# Designing a minibinder for holo-[acyl-carrier-protein] synthase

Our target is holo-[acyl-carrier-protein] synthase from the Terrabacteria group.

Target sequence: MQQVGIDIEEISRFENKTIENDSHFLNKIYTENELDYCFSNAQPARHLAARFCAKEAVVKALSNILNKNLSYSQIEILRRENGSPYVNLIGCEENIAIALSLSHDKDKAIAFVIANKL

Starting minibinder: SSRLEEYMKDEEFRKEFEEVSKYLNEEQLQFLIDALSEQKDIEDAFLILDVAADALENKGASFYSDS

The predicted pose of the binder on its target:
């Protein structure tokens, strides 16, 4: 059964986060790969917001597919060679096809997810 | 909602909404409607339509034919 999820997040929510001062917060949400990418950018906040937004959209889409929720760090947002986003589900035994689109403009990040159990 | 009704008065918004909705089933359409209704202005609502269209394009690129 096809499921959808959408989430919208204020980028300002993630401003001024640093690994040194916010490690507890960041490690609860993001994988090492995600943090490496986000903090390799001069302005990490939009990238952090986009990934949190995507994780929330995935959680919403999976709410009727899975018997229990995955943690945010189990929903890894990666980039293909062409820069498009994709989802890696860590520690999930179900075969789930996920299509993800991310964008940001002005002060918000937006994610839209389509999920199907295979 | 009254916000989505306002956005639908814009001809370009309405046309884009209708184009995206052609690819959605009833549940997906209702979810999109709810998301659009929550936006504070039409620019944010347009951004959602763009993101939805992109996700639908990826779905149509045979994402569901793997297995």

Every structure and outcome we will see is computed, and none has been confirmed by experiment.

## Helix 4 and its surroundings

We begin with N25K/E43D/F63Y, in whose presence predicted binding appears essentially unaffected. This candidate puts a positive charge in a binder loop, shortens an acidic side chain in helix 4, and adds a hydroxyl to a ring in the same helix. Neither design settles convincingly on the target, so we have no contacts to compare. The starting design remains our incumbent, the best design so far.

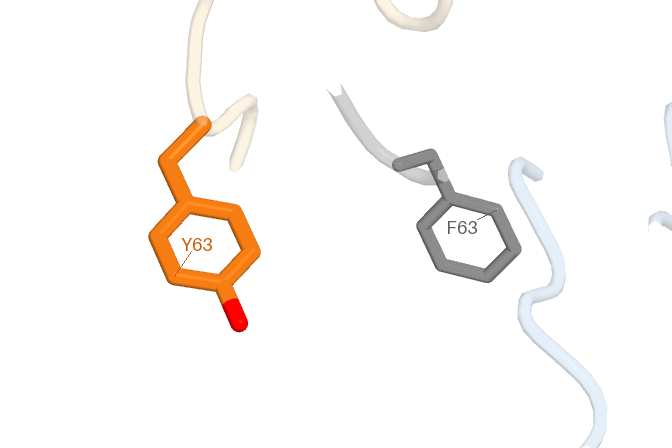
F63Y, with the old binder laid onto the new pose, shows the old side chain in gray and the new in orange, while target residues, blue in the close-ups, are too distant to appear. Here and below, any dashes link polar atoms that lie close in one sampled model; the text goes by what most predictions agree on, which may be fewer bonds.

Let's look at D54N. The predicted call is that it does next to nothing to binding. An amide replaces a carboxylate in helix 4, removing a charge at similar size. The binder's placement stays uncertain, and we keep the incumbent.

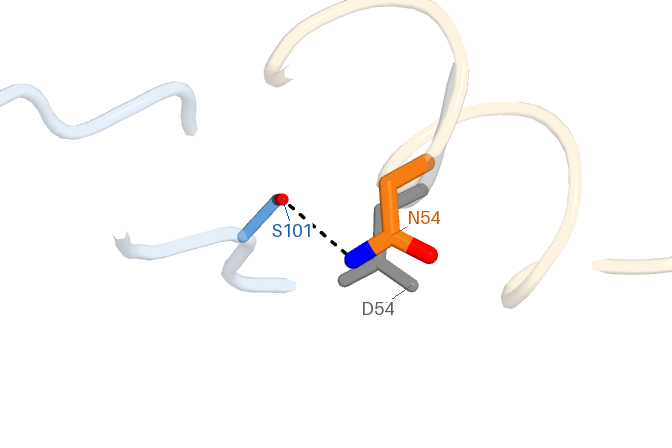
D54N is shown with target Ser101.

L56D/F63L/D66N is predicted to disfavor binding. Helix 4 trades a leucine for an acid and a ring for a leucine, while the tail loses a charge. Giving up hydrophobic surface could be costly, but without a reliable pose that is only a guess.

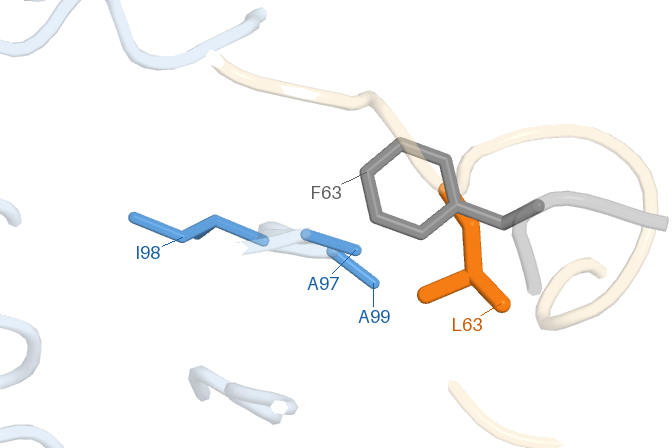
F63L is shown with target Ala97, Ile98 and Ala99.

In the presence of V51R, modelled binding appears diminished. A compact hydrophobic side chain in helix 4 becomes long and charged. Neither version docks with any certainty, so contacts cannot tell us why.

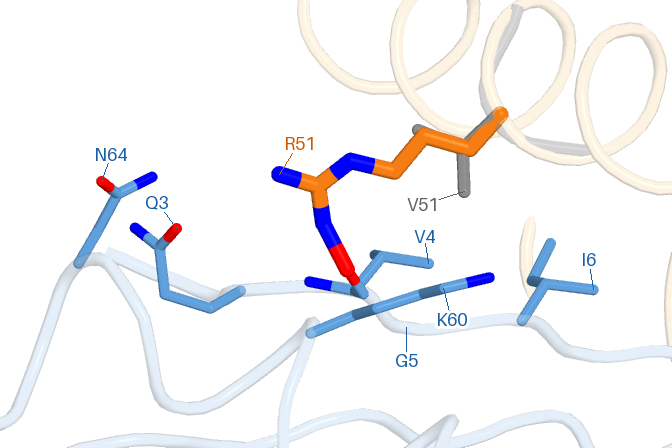
V51R, with the old binder laid onto the new pose, is shown near target Val4, Ile6, Lys60 and Asn64.

Now take Q28T/A55K/N58F. The prediction is reduced binding. Helix 3 gets a shorter polar residue, and helix 4 gains a lysine and an aromatic ring. The complex is still ill defined, and we cannot separate these mutations.

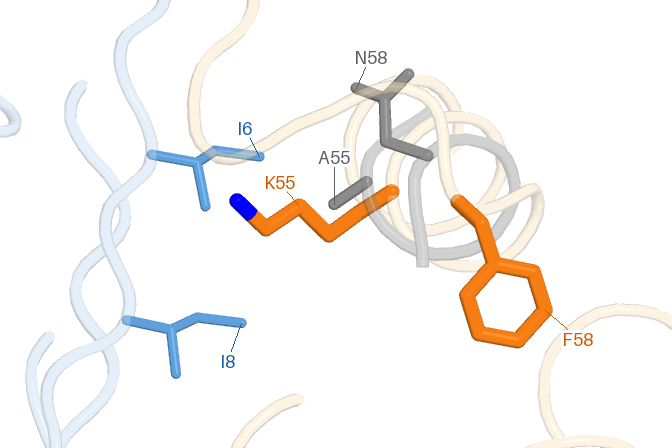
A55K and N58F, with the old binder laid onto the new pose, are shown with target Ile6 and Ile8.

L47E has a roughly neutral influence on predicted binding. Replacing leucine with an acid in helix 4 is a big chemical change. But with no dependable interface before or after, a tie says little about what this position tolerates.

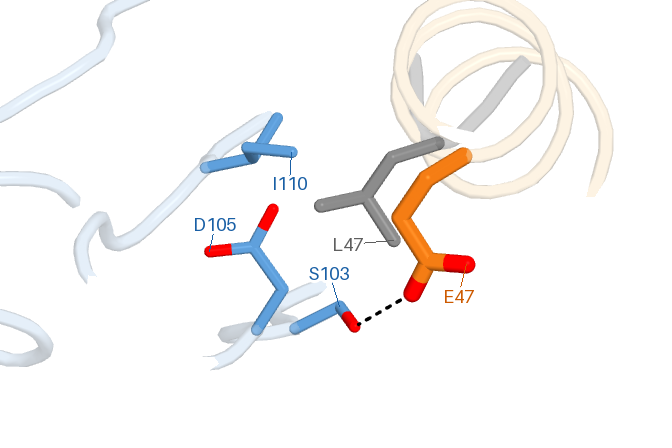
L47E is shown with target Ser103, Asp105 and Ile110.

With Q39Y present, computed binding appears diminished. The loop before helix 4 exchanges a flexible amide for a bulky ring. The pose remains unresolved, and the decline goes unexplained.

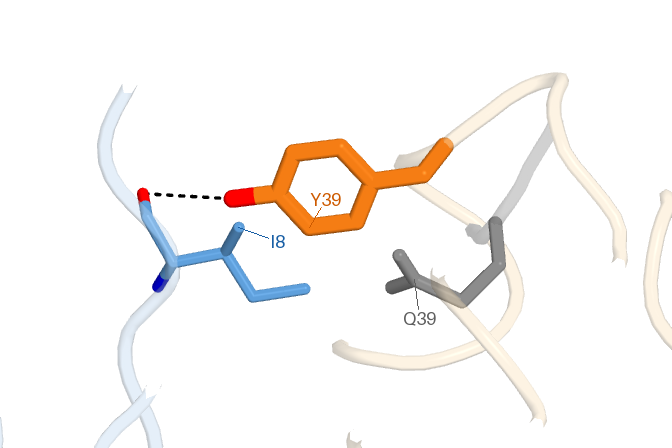
Q39Y is shown with target Ile8.

Next is A35K/D54W/F63Y, and the predicted call is little change in binding. Helix 3 gains a charge, and helix 4 gains a large ring and a hydroxyl. We still have no trustworthy placement, and the incumbent stays.

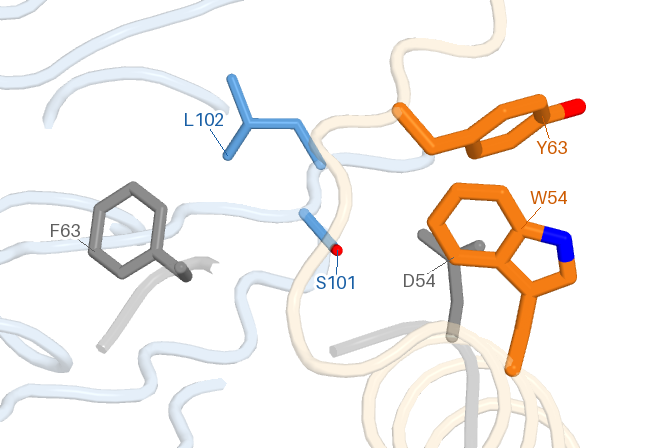
F63Y and D54W, with the old binder laid onto the new pose, are shown with target Ser101 and Leu102.

D44E/A55K/Y64F, all within helix 4, is expected to disfavor binding. It lengthens an acid, adds a lysine and removes a hydroxyl, with the docking as uncertain as before. Both candidates carrying A55K have fallen behind, though neither isolates it. We are still working from the starting sequence.

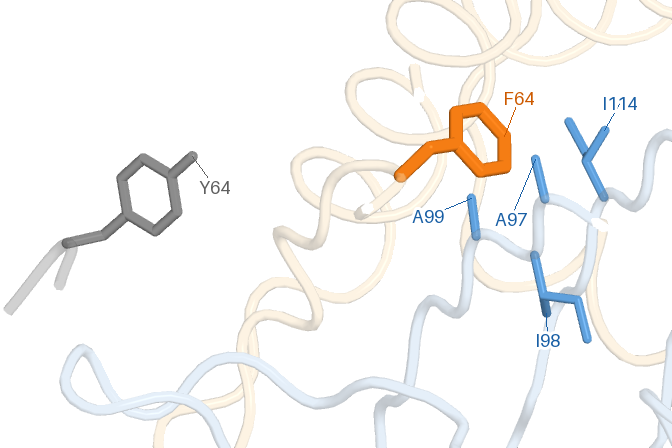
Y64F, with the old binder laid onto the new pose, is shown with target Ala97, Ile98, Ala99 and Ile114.

## The loop into helix 4 and the helical face

In the presence of D41R/D44I/K59A, predicted binding appears enhanced. Where we had no credible pose, we now have contacts to read. The binder's Arg41, in the loop, forms a salt bridge with target Asp105. Its Ile44, early in helix 4, rests against target Asp105 and Lys108, and farther along the helix its Ala59 meets target Ile114.

Think about the old side chains in this arrangement. Two aspartates would sit near a target aspartate, and a lysine would face a hydrophobic residue. Relieving those mismatches plausibly helps, though we cannot credit any one mutation. All three go forward in the new incumbent.

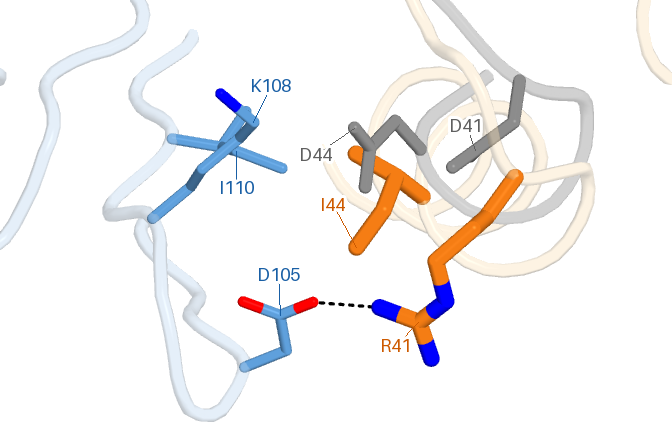
D44I and D41R are shown with target Asp105, Lys108 and Ile110.

We look at V51R again, on this new background. The predicted call is reduced binding. This time we can see that the binder's Val51 nestles against target Ser101, Leu102, Ser103 and Phe112. With arginine, the defined pose is lost. I infer that this uncharged patch of strand has little room for a long side chain and nothing to offset its charge.

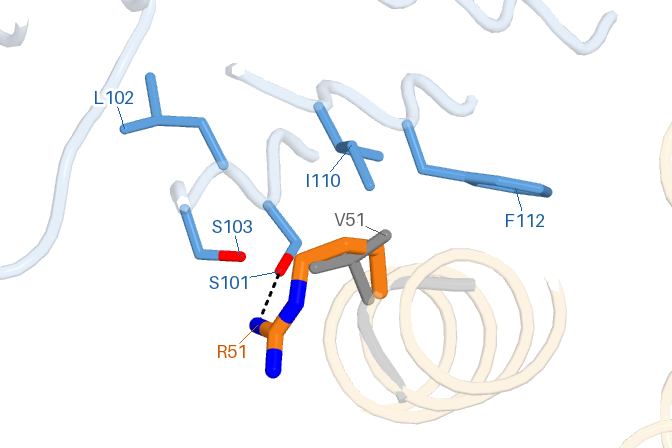
V51R is shown with target Ser101, Leu102, Ser103, Ile110 and Phe112.

L32W/Q39Y/I44Y is predicted to disfavor binding strongly. In the incumbent, Leu32 of helix 3 lies against target Ile6, Gln39 just grazes target Ile8 and Lys108, and Ile44 leans on target Asp105 and Lys108. With large rings at all three positions, the binder no longer docks reliably. Crowding is a reasonable suspicion, but we cannot say which ring is responsible.

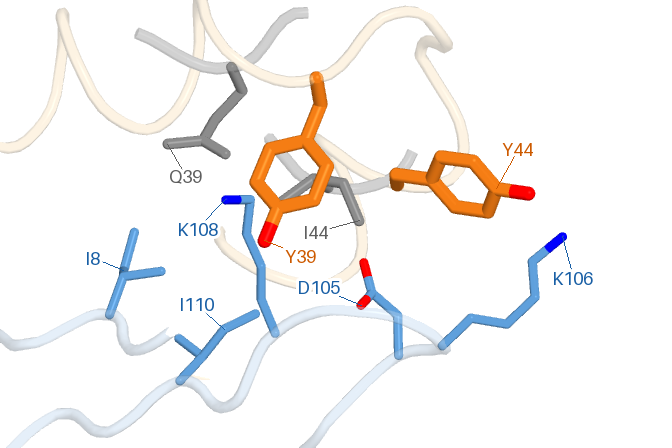
I44Y and Q39Y are shown with target Ile8, Asp105, Lys106, Lys108 and Ile110.

In the presence of I48T, modelled binding appears greatly diminished. The binder's Ile48, in helix 4, sits against target Ile8 and Ile110. Threonine is also branched, but it is smaller and carries a hydroxyl, and with it the pose becomes uncertain. Since this is a single mutation, it is good evidence that the model favors a substantial hydrophobic side chain against these isoleucines.

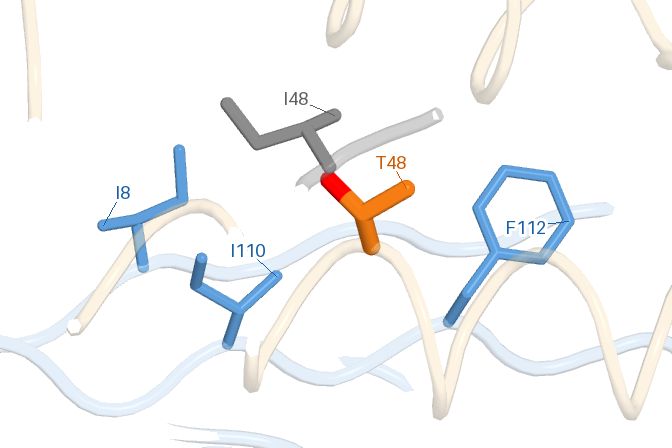
I48T, with the variant laid onto the earlier design's pose, is shown with target Ile8, Ile110 and Phe112.

Consider R41W/A59K/S67D. The prediction is sharply reduced binding, and no firm placement survives. Tryptophan cannot make Arg41's salt bridge to target Asp105, and lysine returns a charge to where Ala59 touches target Ile114. The binder's terminal Ser67 has no lasting contact to lose. That makes the first two mutations the likelier causes, and we keep the incumbent.

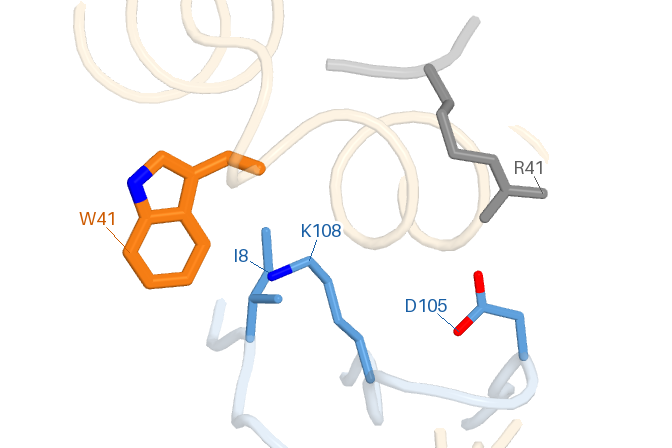
R41W, with the variant laid onto the earlier design's pose, is shown with target Ile8, Asp105 and Lys108.

## Helix 3 and the loop before it

F31K, within helix 3, strongly favors predicted binding. The binder's Phe31 lies against target Ile6, whereas Lys31 makes a hydrogen bond to the backbone of target Val4. So we have traded a hydrophobic contact for a polar one. A lysine can reach out and donate to a backbone carbonyl, which a phenyl ring cannot do, and that may help fix the binder's position along the strand.

Contacts shift elsewhere too. The binder's Phe63 gains contact with target Ala99, and its Arg41 comes close to target Lys106, a potentially repulsive neighbor. The benefit may therefore reflect a wider adjustment of the interface. F31K joins the three earlier mutations in the new incumbent.

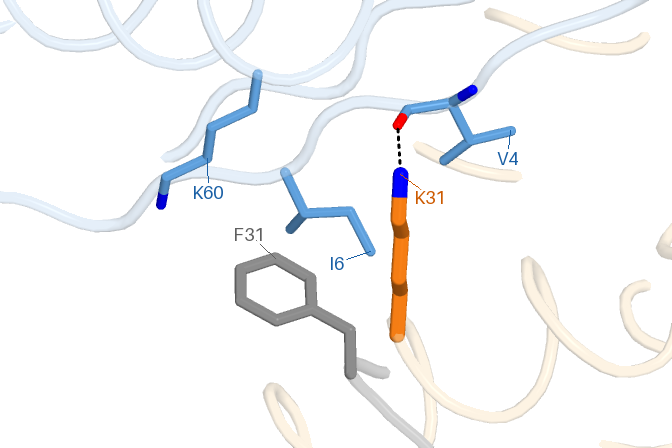
F31K is shown with target Val4, Ile6 and Lys60.

With L24M present, computed binding appears greatly diminished. The binder's Leu24, in the loop before helix 3, only brushes target Gln2, yet methionine leaves the pose in doubt. So light a contact does not explain so large a drop. Perhaps leucine supports the binder's own fold.

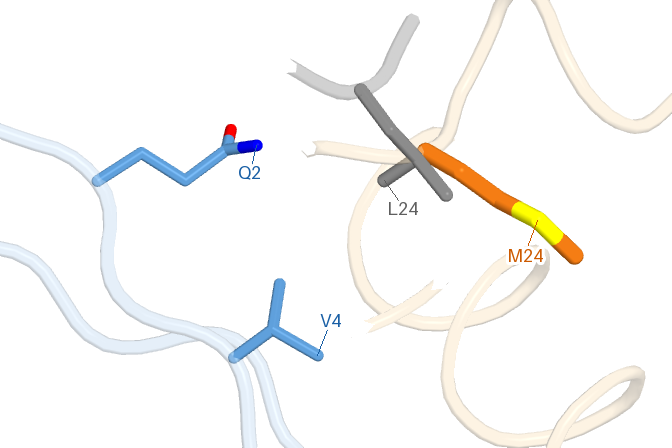
L24M, with the variant laid onto the earlier design's pose, is shown with target Gln2 and Val4.

## Along the length of helix 4

Let's turn to I44T/A52L/F63V. The predicted call is much weaker binding, with no reliable docking. In the incumbent, Ile44 contacts target Asp105 and Lys108, Ala52 fits against target Phe112, and Phe63 spreads across target Ala97, Ile98, Ala99, Ile114 and Asn116. Threonine offers less hydrophobic surface, leucine may crowd a close fit, and valine probably cannot cover what the ring covers. Any of these could contribute.

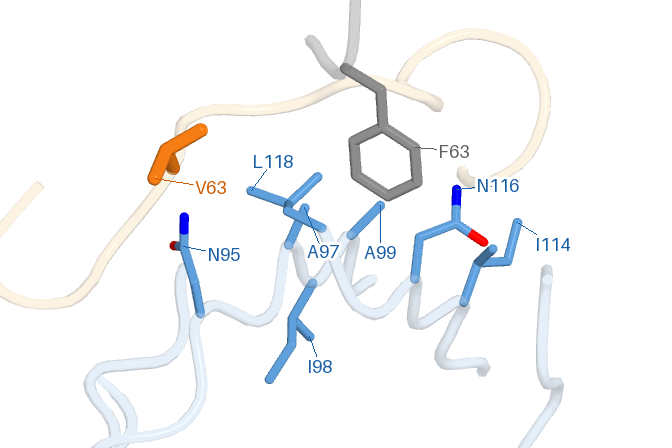
F63V, with the variant laid onto the earlier design's pose, is shown with target Ala97, Ile98, Ala99, Ile114 and Asn116.

R41K/I44T/S65G is expected to disfavor binding. Here the pose holds, so we can compare directly. The binder's Arg41 forms salt bridges with target Asp105 and Asp107, while Lys41 only grazes Asp107. Ile44's snug contact gives way to Thr44's faint touch on target Asp105, Lys108 and Ile110. Binder position 65 makes no consistent contact either way.

Lysine keeps the charge and still loses the salt bridges, which suggests that arginine's reach and broad guanidinium group matter. And since a pose survives with Thr44, that mutation alone probably does not account for the previous candidate's collapse.

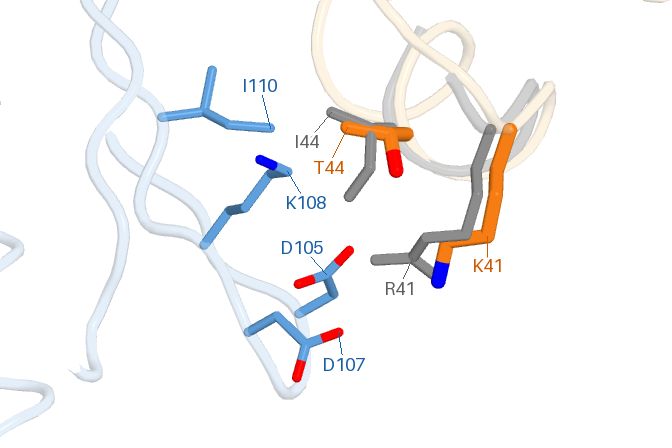
I44T and R41K are shown with target Asp105, Asp107, Lys108 and Ile110.

In the presence of R41K/V51L/A52S, predicted binding appears greatly diminished, and the placement becomes unreliable. Besides changing the arginine that pairs with target Asp105 and Asp107, this candidate enlarges Val51, which lies on target Ser101 to Ser103 and Phe112. It also adds a hydroxyl where Ala52 meets that same ring. We have just seen Lys41 in an intact pose, so I suspect the mutations in mid-helix, though neither is tested alone.

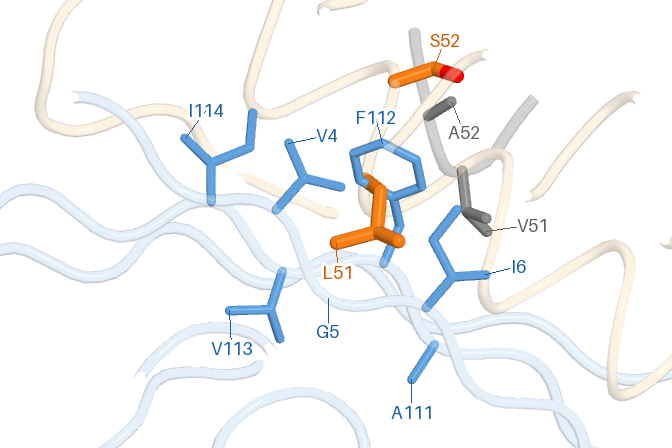
V51L and A52S, with the variant laid onto the earlier design's pose, are shown with target Val4, Ile6, Phe112 and Ile114.

## What this target wants

The best design overall carries F31K/D41R/D44I/K59A. It is predicted to bind far better than the start, with a confidently modelled interface.

Final minibinder: SSRLEEYMKDEEFRKEFEEVSKYLNEEQLQKLIDALSEQKRIEIAFLILDVAADALENAGASFYSDS

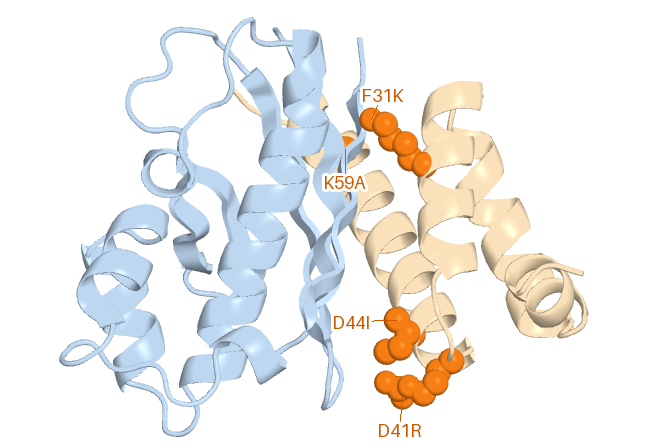
The whole final complex shows the target in pale blue and the binder in pale orange, with side chains that differ from the start as orange spheres.

The predictions favor a largely hydrophobic helix 4 laid across the target's strands. The binder's Leu47 and Ile48 cover target Ile110, with Ile48 also reaching Ile8. Its compact Val51 and Ala52 meet target Phe112, its Ala55, Leu56 and Ala59 gather around target Ile114, and its aromatic Phe63 spans the patch around target Ala99. Single mutations support Ile48 and Val51 most directly, while the other preferences rest on contacts and combined changes.

Around that face, the predictions favor well-placed polar groups. In helix 3, Lys31 hydrogen-bonds to the backbone of target Val4 and Gln28 to target Gln2, while Leu32 and Ala35 cover target Ile6. The binder's Asp54 hydrogen-bonds to target Ser101. At target Asp105 and Asp107, the favored partner is arginine at binder position 41, with isoleucine nearby at 44.

The predictions argue against arginine at binder position 51, a small polar residue at 48, and methionine in place of Leu24. More tentatively, they discourage acids at 41 and 44, lysine at 55 or 59, extra bulk at the close-fitting positions, and a smaller side chain at 63.